# Side-chain substitutions in a minibinder for a Pseudactinotalea AAA family ATPase

The target was an AAA family ATPase from Pseudactinotalea.

Target sequence: MQMRYVLGAPGVGKSTVLPLLTERLPGWVVLDWDWLMPAAMGLAGRPVREHQELWQPYAELVRSVLSGLGSVPVLLATVCTPQELDPGQGWPTGEWLLLDCDDEERVRRLSSRGGPEAGVLAALADAAEYRALGLPCIDTGRRDVAEVLDAVAVWARPQTMPADRA

Starting binder sequence: SEEKEREKEEAFEEYVHRLEGIAEDYARVMRELRELRRTGGGDMTEEEYEAEVRRIEAQAEELYEEYKAVQAELA

Predicted complex (target, then binder):
């Protein structure tokens, strides 16, 4: 399985990029960590994000989806770090990319969309933690959406042979 | 004017810098809570565990109130 993990703290623009990324990566499955949350809430009878005892079972649901995909190339957008999605715990080995923007832009974006007020502190804390991981990074604060999509797609694809360049 | 725009930008930068400090403390508090929940508190009774969770959550709430106060100063 060709596996790509895209990490980004809230406010970086993942939700804008992901729906459009499928068009740039034909033949890839593009997934968001959060897509199963409404269904998981329905099954558990309570919200996953607010109940930490549900976090490990939820991760198992996501991993189960991945295990069913066979050899299809996958890009998973996540808020879980490489340590949390460790191959030693059954997660596919893959390459990691960080989407990031500076804290001023992140605060500006989160303030404009009216999310939970406590979410700003968590997003800033997550962003700082993710920057320390030393991952390759694409800055979303200085690029428009098309530029971000192109950069992520170039990063996700394996290097092609230079046969077309001869 | 460019001077007024620069002053607004500097005020916003100062605001974000203050938020970064609060967020650092918030991250520490939330790591403590996560570790407590991961271990179940070791040898703690259920009452001791629940009291410790409430203590840590109160710290997070204090940081949230500090965030709101900083936000109100710049409104």
């Amino acid at each position: 399985m060709q596996m790509r993990y895209v990490l980004g703290a809230p406010g970086v623009g993942k939700s804008t990029v992901l729906p459009l990324l499928t068009e740039r990566l034909p033949g890839w499955v593009v997934l968001d960590w959060d897509w199963l949350m409404p269904a998981a809430m329905g099954l558990a009878g309570r919200p996953v994000r607010e109940h930490q005892e549900l976090w490990q079972p939820y991760a198992e649901l996501v991993r189960s989806v991945l295990s069913g995909l066979g050899s299809v190339p996958v890009l998973l957008a996540t808020v879980c770090t490489p340590q949390e999605l460790d191959p030693g715990q059954g997660w596919p080995t893959g390459e990691w990319l960080l989407l990031d923007c500076d804290d001023e832009e992140r605060v500006r974006r989160l303030s404009s969309r009216g999310g939970p007020e406590a979410g700003v502190l968590a997003a800033l804390a997550d962003a700082a933690e993710y920057r320390a991981l030393g991952l390759p990074c694409i800055d979303t604060g200085r690029r428009d959406v098309a530029e971000v999509l192109d950069a992520v797609a170039v990063w996700a694809r394996p290097q092609t042979m230079p046969a077309d360049r001869a | 004017s460019e001077e007024k725009e620069r002053e607004k930008e500097e005020a916003f930068e100062e605001y974000v810098h203050r938020l970064e400090g609060i967020a650092e403390d918030y991250a520490r508090v939330m790591r403590e809570l996560r570790e407590l929940r991961r271990t179940g508190g070791g040898d703690m009774t259920e009452e001791e565990y629940e009291a410790e969770v409430r203590r840590i959550e109160a710290q997070a709430e204090e940081l949230y109130e500090e965030y709101k106060a900083v936000q109100a100063e710049l409104a």

All structures and binding effects described here were computed, and none was measured.

## Step 1. E9W and E13N

Following E9W and E13N, the complex with the target was predicted to be far less stable. In the binder's first helix, Glu9 had formed a salt bridge with target Arg108, although both it and Glu13 lay near the like charge of target Glu104. Trp9 found no lasting partner, and Asn13 only grazed Glu104. Losing the salt bridge probably outweighed any relief from repulsion, but the substitutions were not tested separately. The starting design remained the template for the next step.

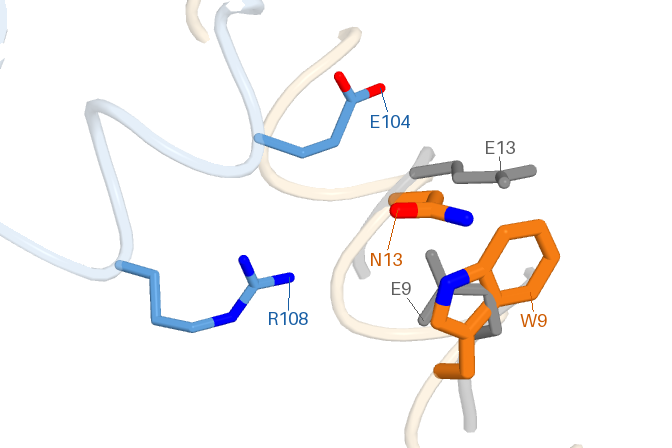
Binder substitutions E9W and E13N beside target Glu104 and Arg108, with old side chains in gray, new ones in orange and target residues in blue. These views use one predicted model apiece and draw its polar contacts as dashes; only those that persist from model to model count as bonds in the text.

## Step 2. E13K and R31V

Once E13K and R31V were made, the modelled interaction with the target was strengthened. Binder Lys13 rested against target Glu104, placing a positive charge where a negative one had been. Farther along the first helix, Arg31 had made no steady contact, whereas Val31 packed against target Glu129. Binder Tyr26 also gained contact with target Ala125, while binder Ile22 parted from target Leu121.

Better charge matching and the new packing could each have contributed. Both substitutions were carried forward in the new template.

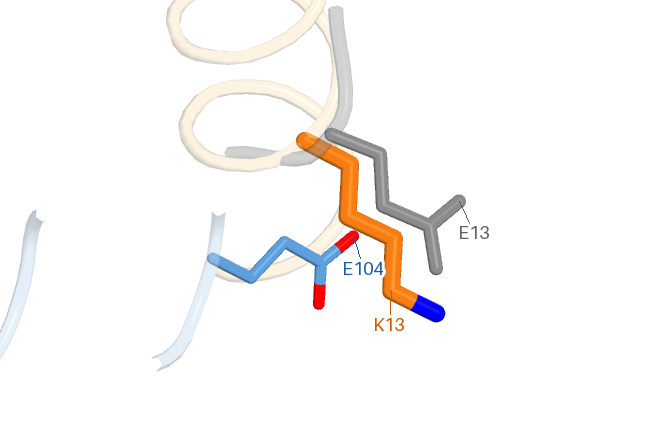
Binder substitution E13K beside target Glu104.

## Step 3. F12L and V16L

Our calculations indicated that F12L with V16L strongly disfavored complex formation. In the template, binder Phe12 lay against target Glu104, Val107 and Arg108, and binder Val16, a helical turn away, met target Asp103, Glu104 and Val107. The variant could not be placed reliably on the target, so its contacts were unknown. Leucine is hydrophobic, but it lacks the flat ring of phenylalanine and reaches farther than valine, which suggested that shape mattered at one or both positions. The pair was discarded.

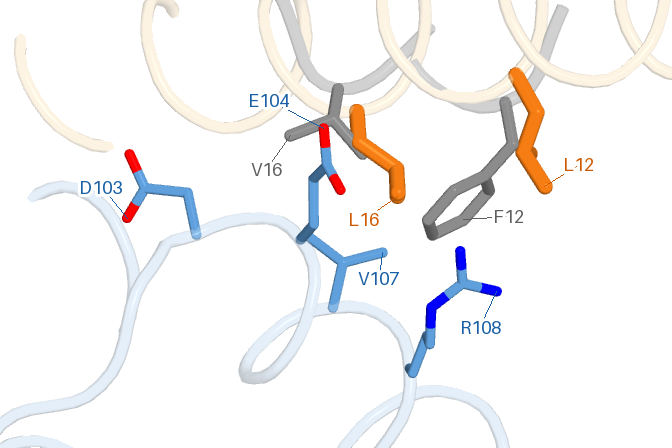
Binder substitutions F12L and V16L overlaid on the template's pose, with target Asp103, Glu104, Val107 and Arg108.

## Step 4. A27G

With A27G, the predicted association of the binder with the target seemed to hold. The methyl group of binder Ala27, in the first helix, had packed against target Ala125, which Gly27 scarcely reached. Binder Tyr26 and Val31 lost their contacts with target Ala125 and Glu129, respectively, while binder Ile22 regained target Leu121. These small packing changes apparently either balanced or mattered little. The template kept Ala27.

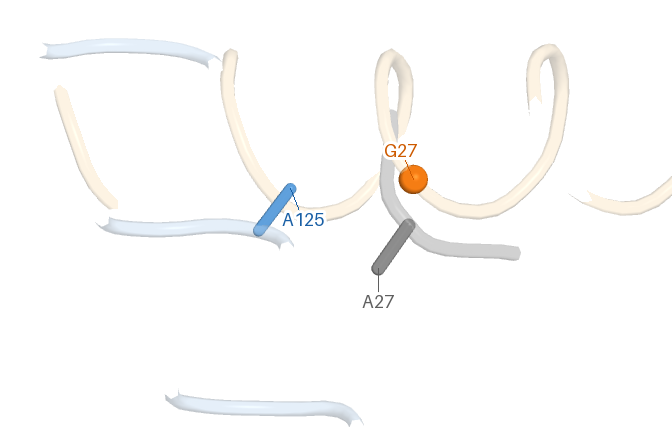
Binder substitution A27G beside target Ala125.

## Step 5. V16I

As long as V16I was included, the binder was expected to track the template closely. Binder Ile16 met target Asp103, Glu104 and Val107, just as valine had. Both side chains branch at the beta carbon, which may explain the similar fit, and the extra carbon brought no evident benefit. Val16 was retained.

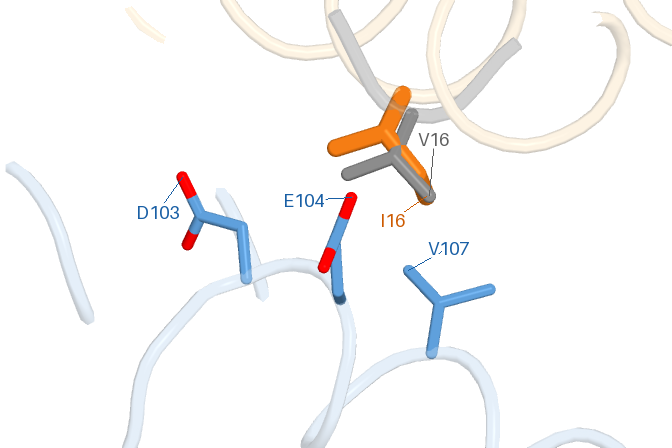
Binder substitution V16I with target Asp103, Glu104 and Val107.

## Step 6. R38L

Following R38L, the computed complex was less stable. Binder Arg38, near the end of the first helix, had only brushed target Gln83, and Leu38 made no persistent contact. Elsewhere, binder Tyr64 gained contact with target Leu121. These changes did not readily explain the decline. One possibility was that arginine's positive charge had helped at a distance, since the target loop containing Gln83 also carries Glu84. The template kept Arg38.

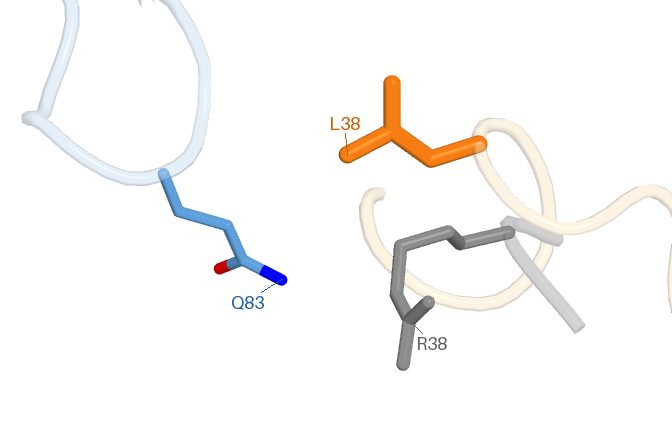
Binder substitution R38L near target Gln83.

## Step 7. A23V

Once A23V was made, the predicted interaction was severely undermined. Binder Ala23, midway along the first helix, had sat against target Leu124. Valine touched target Leu121 and Ala125 as well, so broader contact did not mean a better fit. The likeliest reading was that the helices approached closely here, and a branched side chain disturbed a spacing that suited a methyl group. The substitution was dropped.

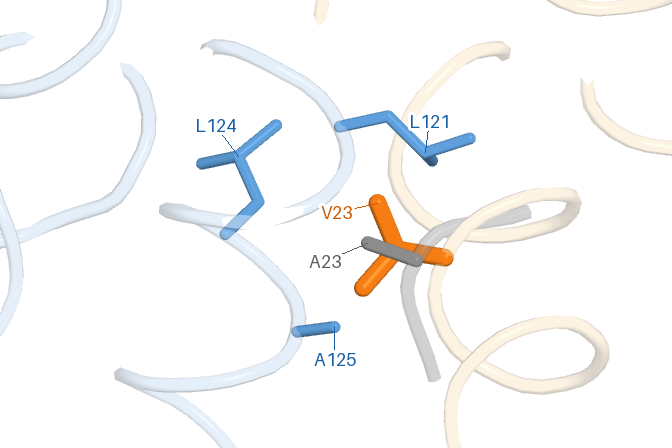
Binder substitution A23V with target Leu121, Leu124 and Ala125.

## Step 8. G21P

Our calculations indicated that G21P favored complex formation with the target. Neither glycine nor proline at this position in the binder's first helix made steady contact with the target, so the contacts offered no explanation.

Proline restricts the backbone and often bends a helix, and it may have adjusted how the neighboring residues were presented. Because it also removes a backbone hydrogen bond and usually destabilizes helices, the result made a poor basis for a general rule. Pro21 joined Lys13 and Val31 in the template.

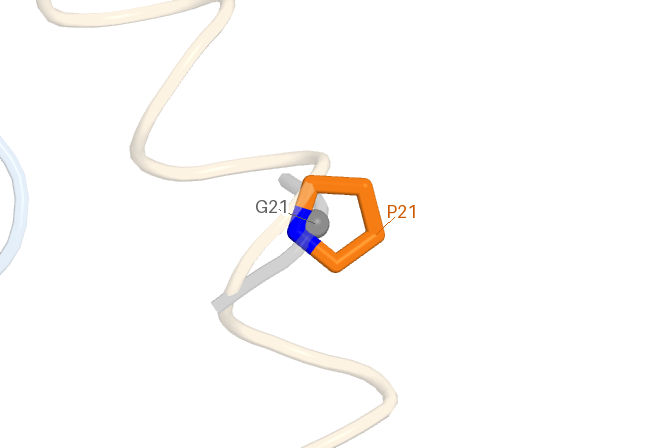
Binder substitution G21P, with no target residue near enough to be drawn.

## Step 9. E20Q and Y64E

With E20Q and Y64E, the modelled association seemed to hold. Binder Glu20, in the first helix, had packed against target Asp103 despite their like charges. Gln20 kept that packing and added a hydrogen bond. In the binder's second helix, Tyr64 had rested on target Ala118 and Leu121, whereas Glu64 only skimmed Leu121, and binder Gln71 lost contact with target Glu117. A gain at one site might have offset a loss at the other, or both substitutions might have been nearly neutral. Neither was adopted.

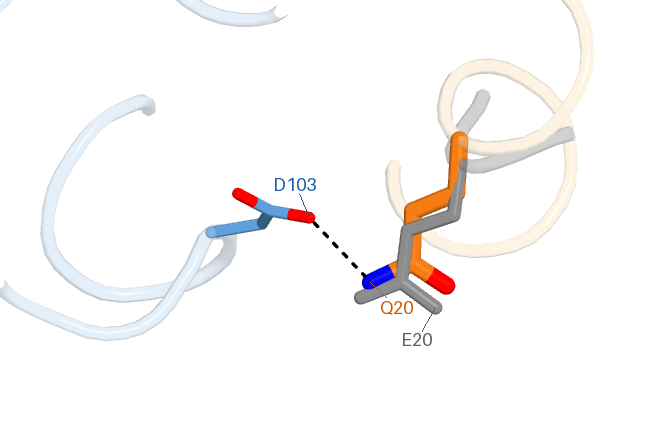
Binder substitution E20Q beside target Asp103.

## Step 10. A23D

As long as A23D was included, the binder was predicted to underperform the template by a wide margin. Binder Ala23 had packed against target Leu124, but no dependable bound arrangement emerged with aspartate. A carboxylate facing this hydrophobic surface would presumably have had to shed water without finding a polar partner. Together with A23V, the result suggested a need for a side chain both small and nonpolar. Ala23 stayed.

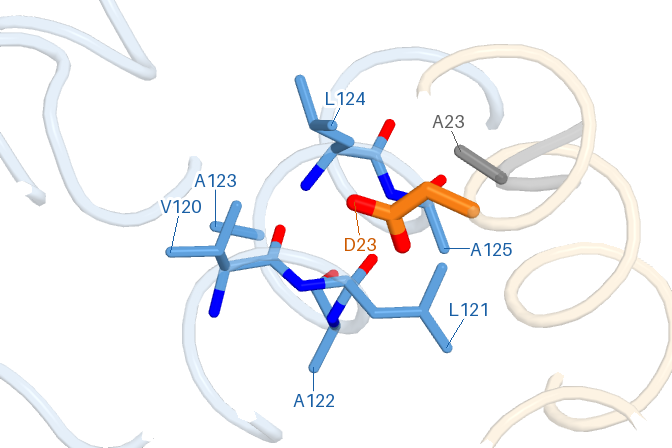
Binder substitution A23D overlaid on the template's pose, with target residues Val120 through Ala125.

## Step 11. E20Q

Following E20Q alone, the complex was computed to be about as stable as before. Binder Gln20 again replaced the like-charge pairing with a hydrogen bond to target Asp103, although it no longer packed against that residue. Binder Tyr64 lost its packing with target Ala118, as did binder Tyr67 and Gln71 with target Glu117. Since E20Q brought no net gain by itself, it had probably not concealed a large penalty from Y64E in step 9. The template was unchanged.

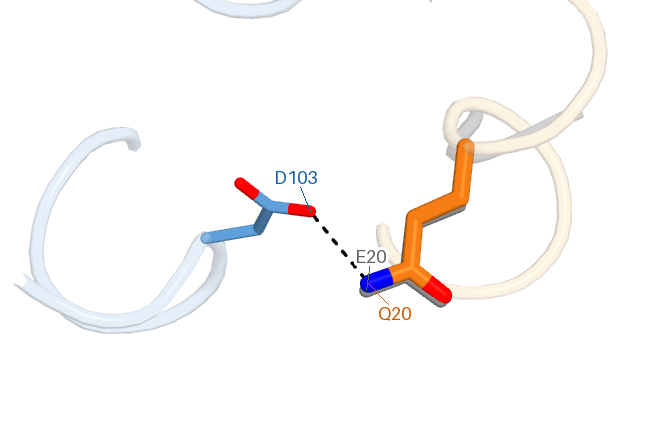
The single binder substitution E20Q with target Asp103.

## Step 12. E65Q

Once E65Q was made, the predicted interaction was preserved at about the template's level. Position 65, in the binder's second helix, had no regular partner on the target as either glutamate or glutamine. A hydrogen bond between binder Glu35 and target Gln83 disappeared without apparent cost. The substitution was not carried forward.

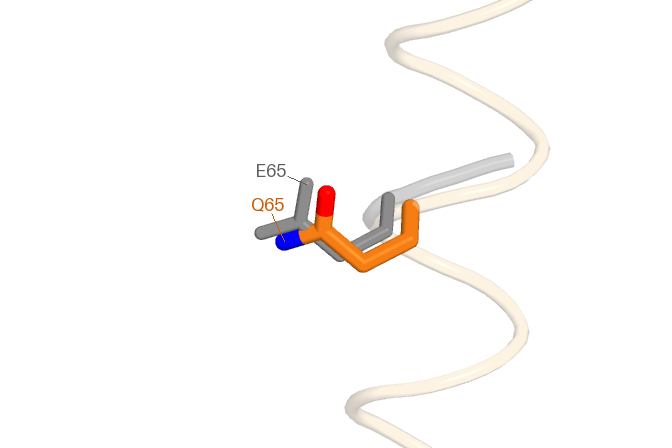
Binder substitution E65Q, with no target residue close enough to appear.

## Step 13. E20Q and K68L

Our calculations indicated that E20Q with K68L was roughly neutral toward complex formation. Binder Gln20 packed against target Asp103 and hydrogen-bonded to it, while neither Lys68 nor Leu68 in the binder's second helix engaged the target steadily. Removing the like charge at position 20 again yielded no net gain, perhaps because water already screened the repulsion and competed for the new hydrogen bond. Both substitutions were set aside.

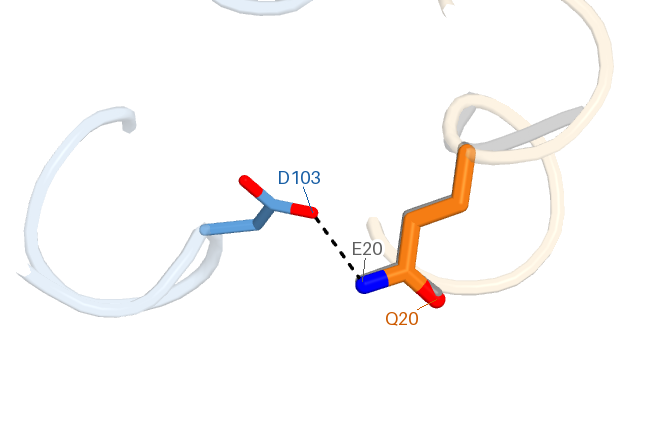
Binder substitution E20Q next to target Asp103.

## Step 14. E35Q

With E35Q, the computed association appeared to hold. Binder Glu35, late in the first helix, had hydrogen-bonded to target Gln83, whereas Gln35 made only glancing contact. As in step 12, this bond to a target loop seemed dispensable. The template kept Glu35.

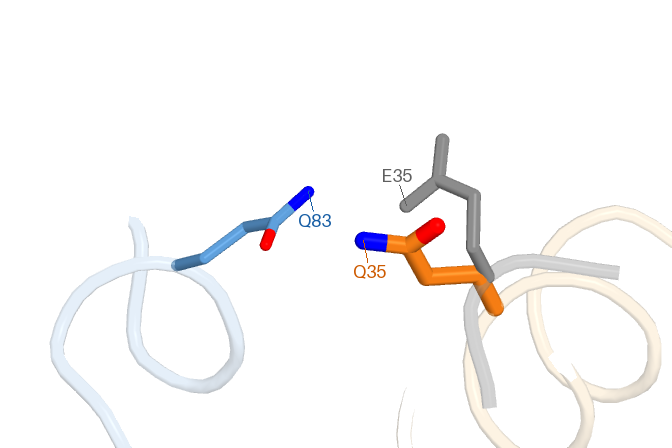
Binder substitution E35Q beside target Gln83.

## Step 15. F12Q and V31T

As long as F12Q and V31T were included, the binder was expected to fall far short of the template. Binder Gln12 hardly reached target Glu104, Val107 and Arg108, where the phenylalanine ring had packed, and binder Thr31 kept only a trace of valine's contact with target Glu129. The salt bridge from binder Glu9 to target Arg108 was lost, along with the packing of binder Arg34 against target Glu84, while binder Tyr15 gained contact with target Val107.

Loss of the ring was a plausible cause, consistent with step 3, but neither step changed Phe12 alone. The pair was rejected.

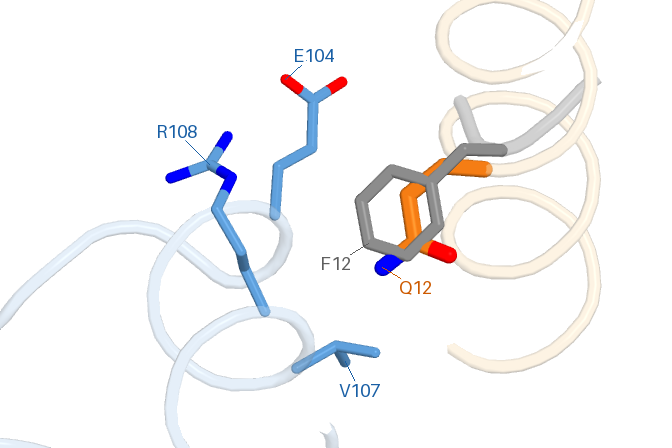
Binder substitution F12Q with target Glu104, Val107 and Arg108.

## The resulting design

The best design was the template established in step 8. It carried E13K, G21P and R31V and was predicted to bind better than the starting design.

Final binder sequence: SEEKEREKEEAFKEYVHRLEPIAEDYARVMVELRELRRTGGGDMTEEEYEAEVRRIEAQAEELYEEYKAVQAELA

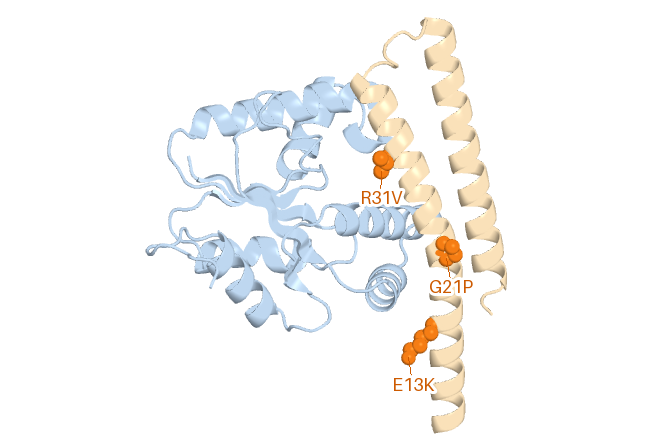
The whole final complex, with the target in pale blue, the binder in pale orange and the side chains changed by E13K, G21P and R31V as orange spheres.

## What the target wanted from a binder

The predictions favored a long binder helix fitted closely against two helical patches of the target. At the patch from target Asp103 to Arg108, they favored an aromatic Phe12 and a beta-branched valine or isoleucine at binder position 16. Complementary charges flanked these, with binder Glu9 facing target Arg108 and binder Lys13 facing target Glu104.

At the patch from target Glu117 to Glu129, the clearest preference was for a small, nonpolar Ala23 on the binder opposite target Leu124. Binder Leu19, Tyr26, Val31 and Tyr67 supplied further packing, and binder Arg34 formed salt bridges with target Glu84 and Glu129, although the individual worth of these binder residues was untested. The predictions also favored binder Pro21 over glycine and Arg38 over leucine, for reasons the contacts left unclear.

The changes to avoid, by these calculations, were added bulk or negative charge at binder position 23, leucine at 38, and the paired substitutions that removed Phe12 or Glu9. Binder positions 20, 27, 35, 64, 65 and 68 tolerated the substitutions tried, and making or breaking a hydrogen bond at position 20 or 35 had little effect on predicted binding.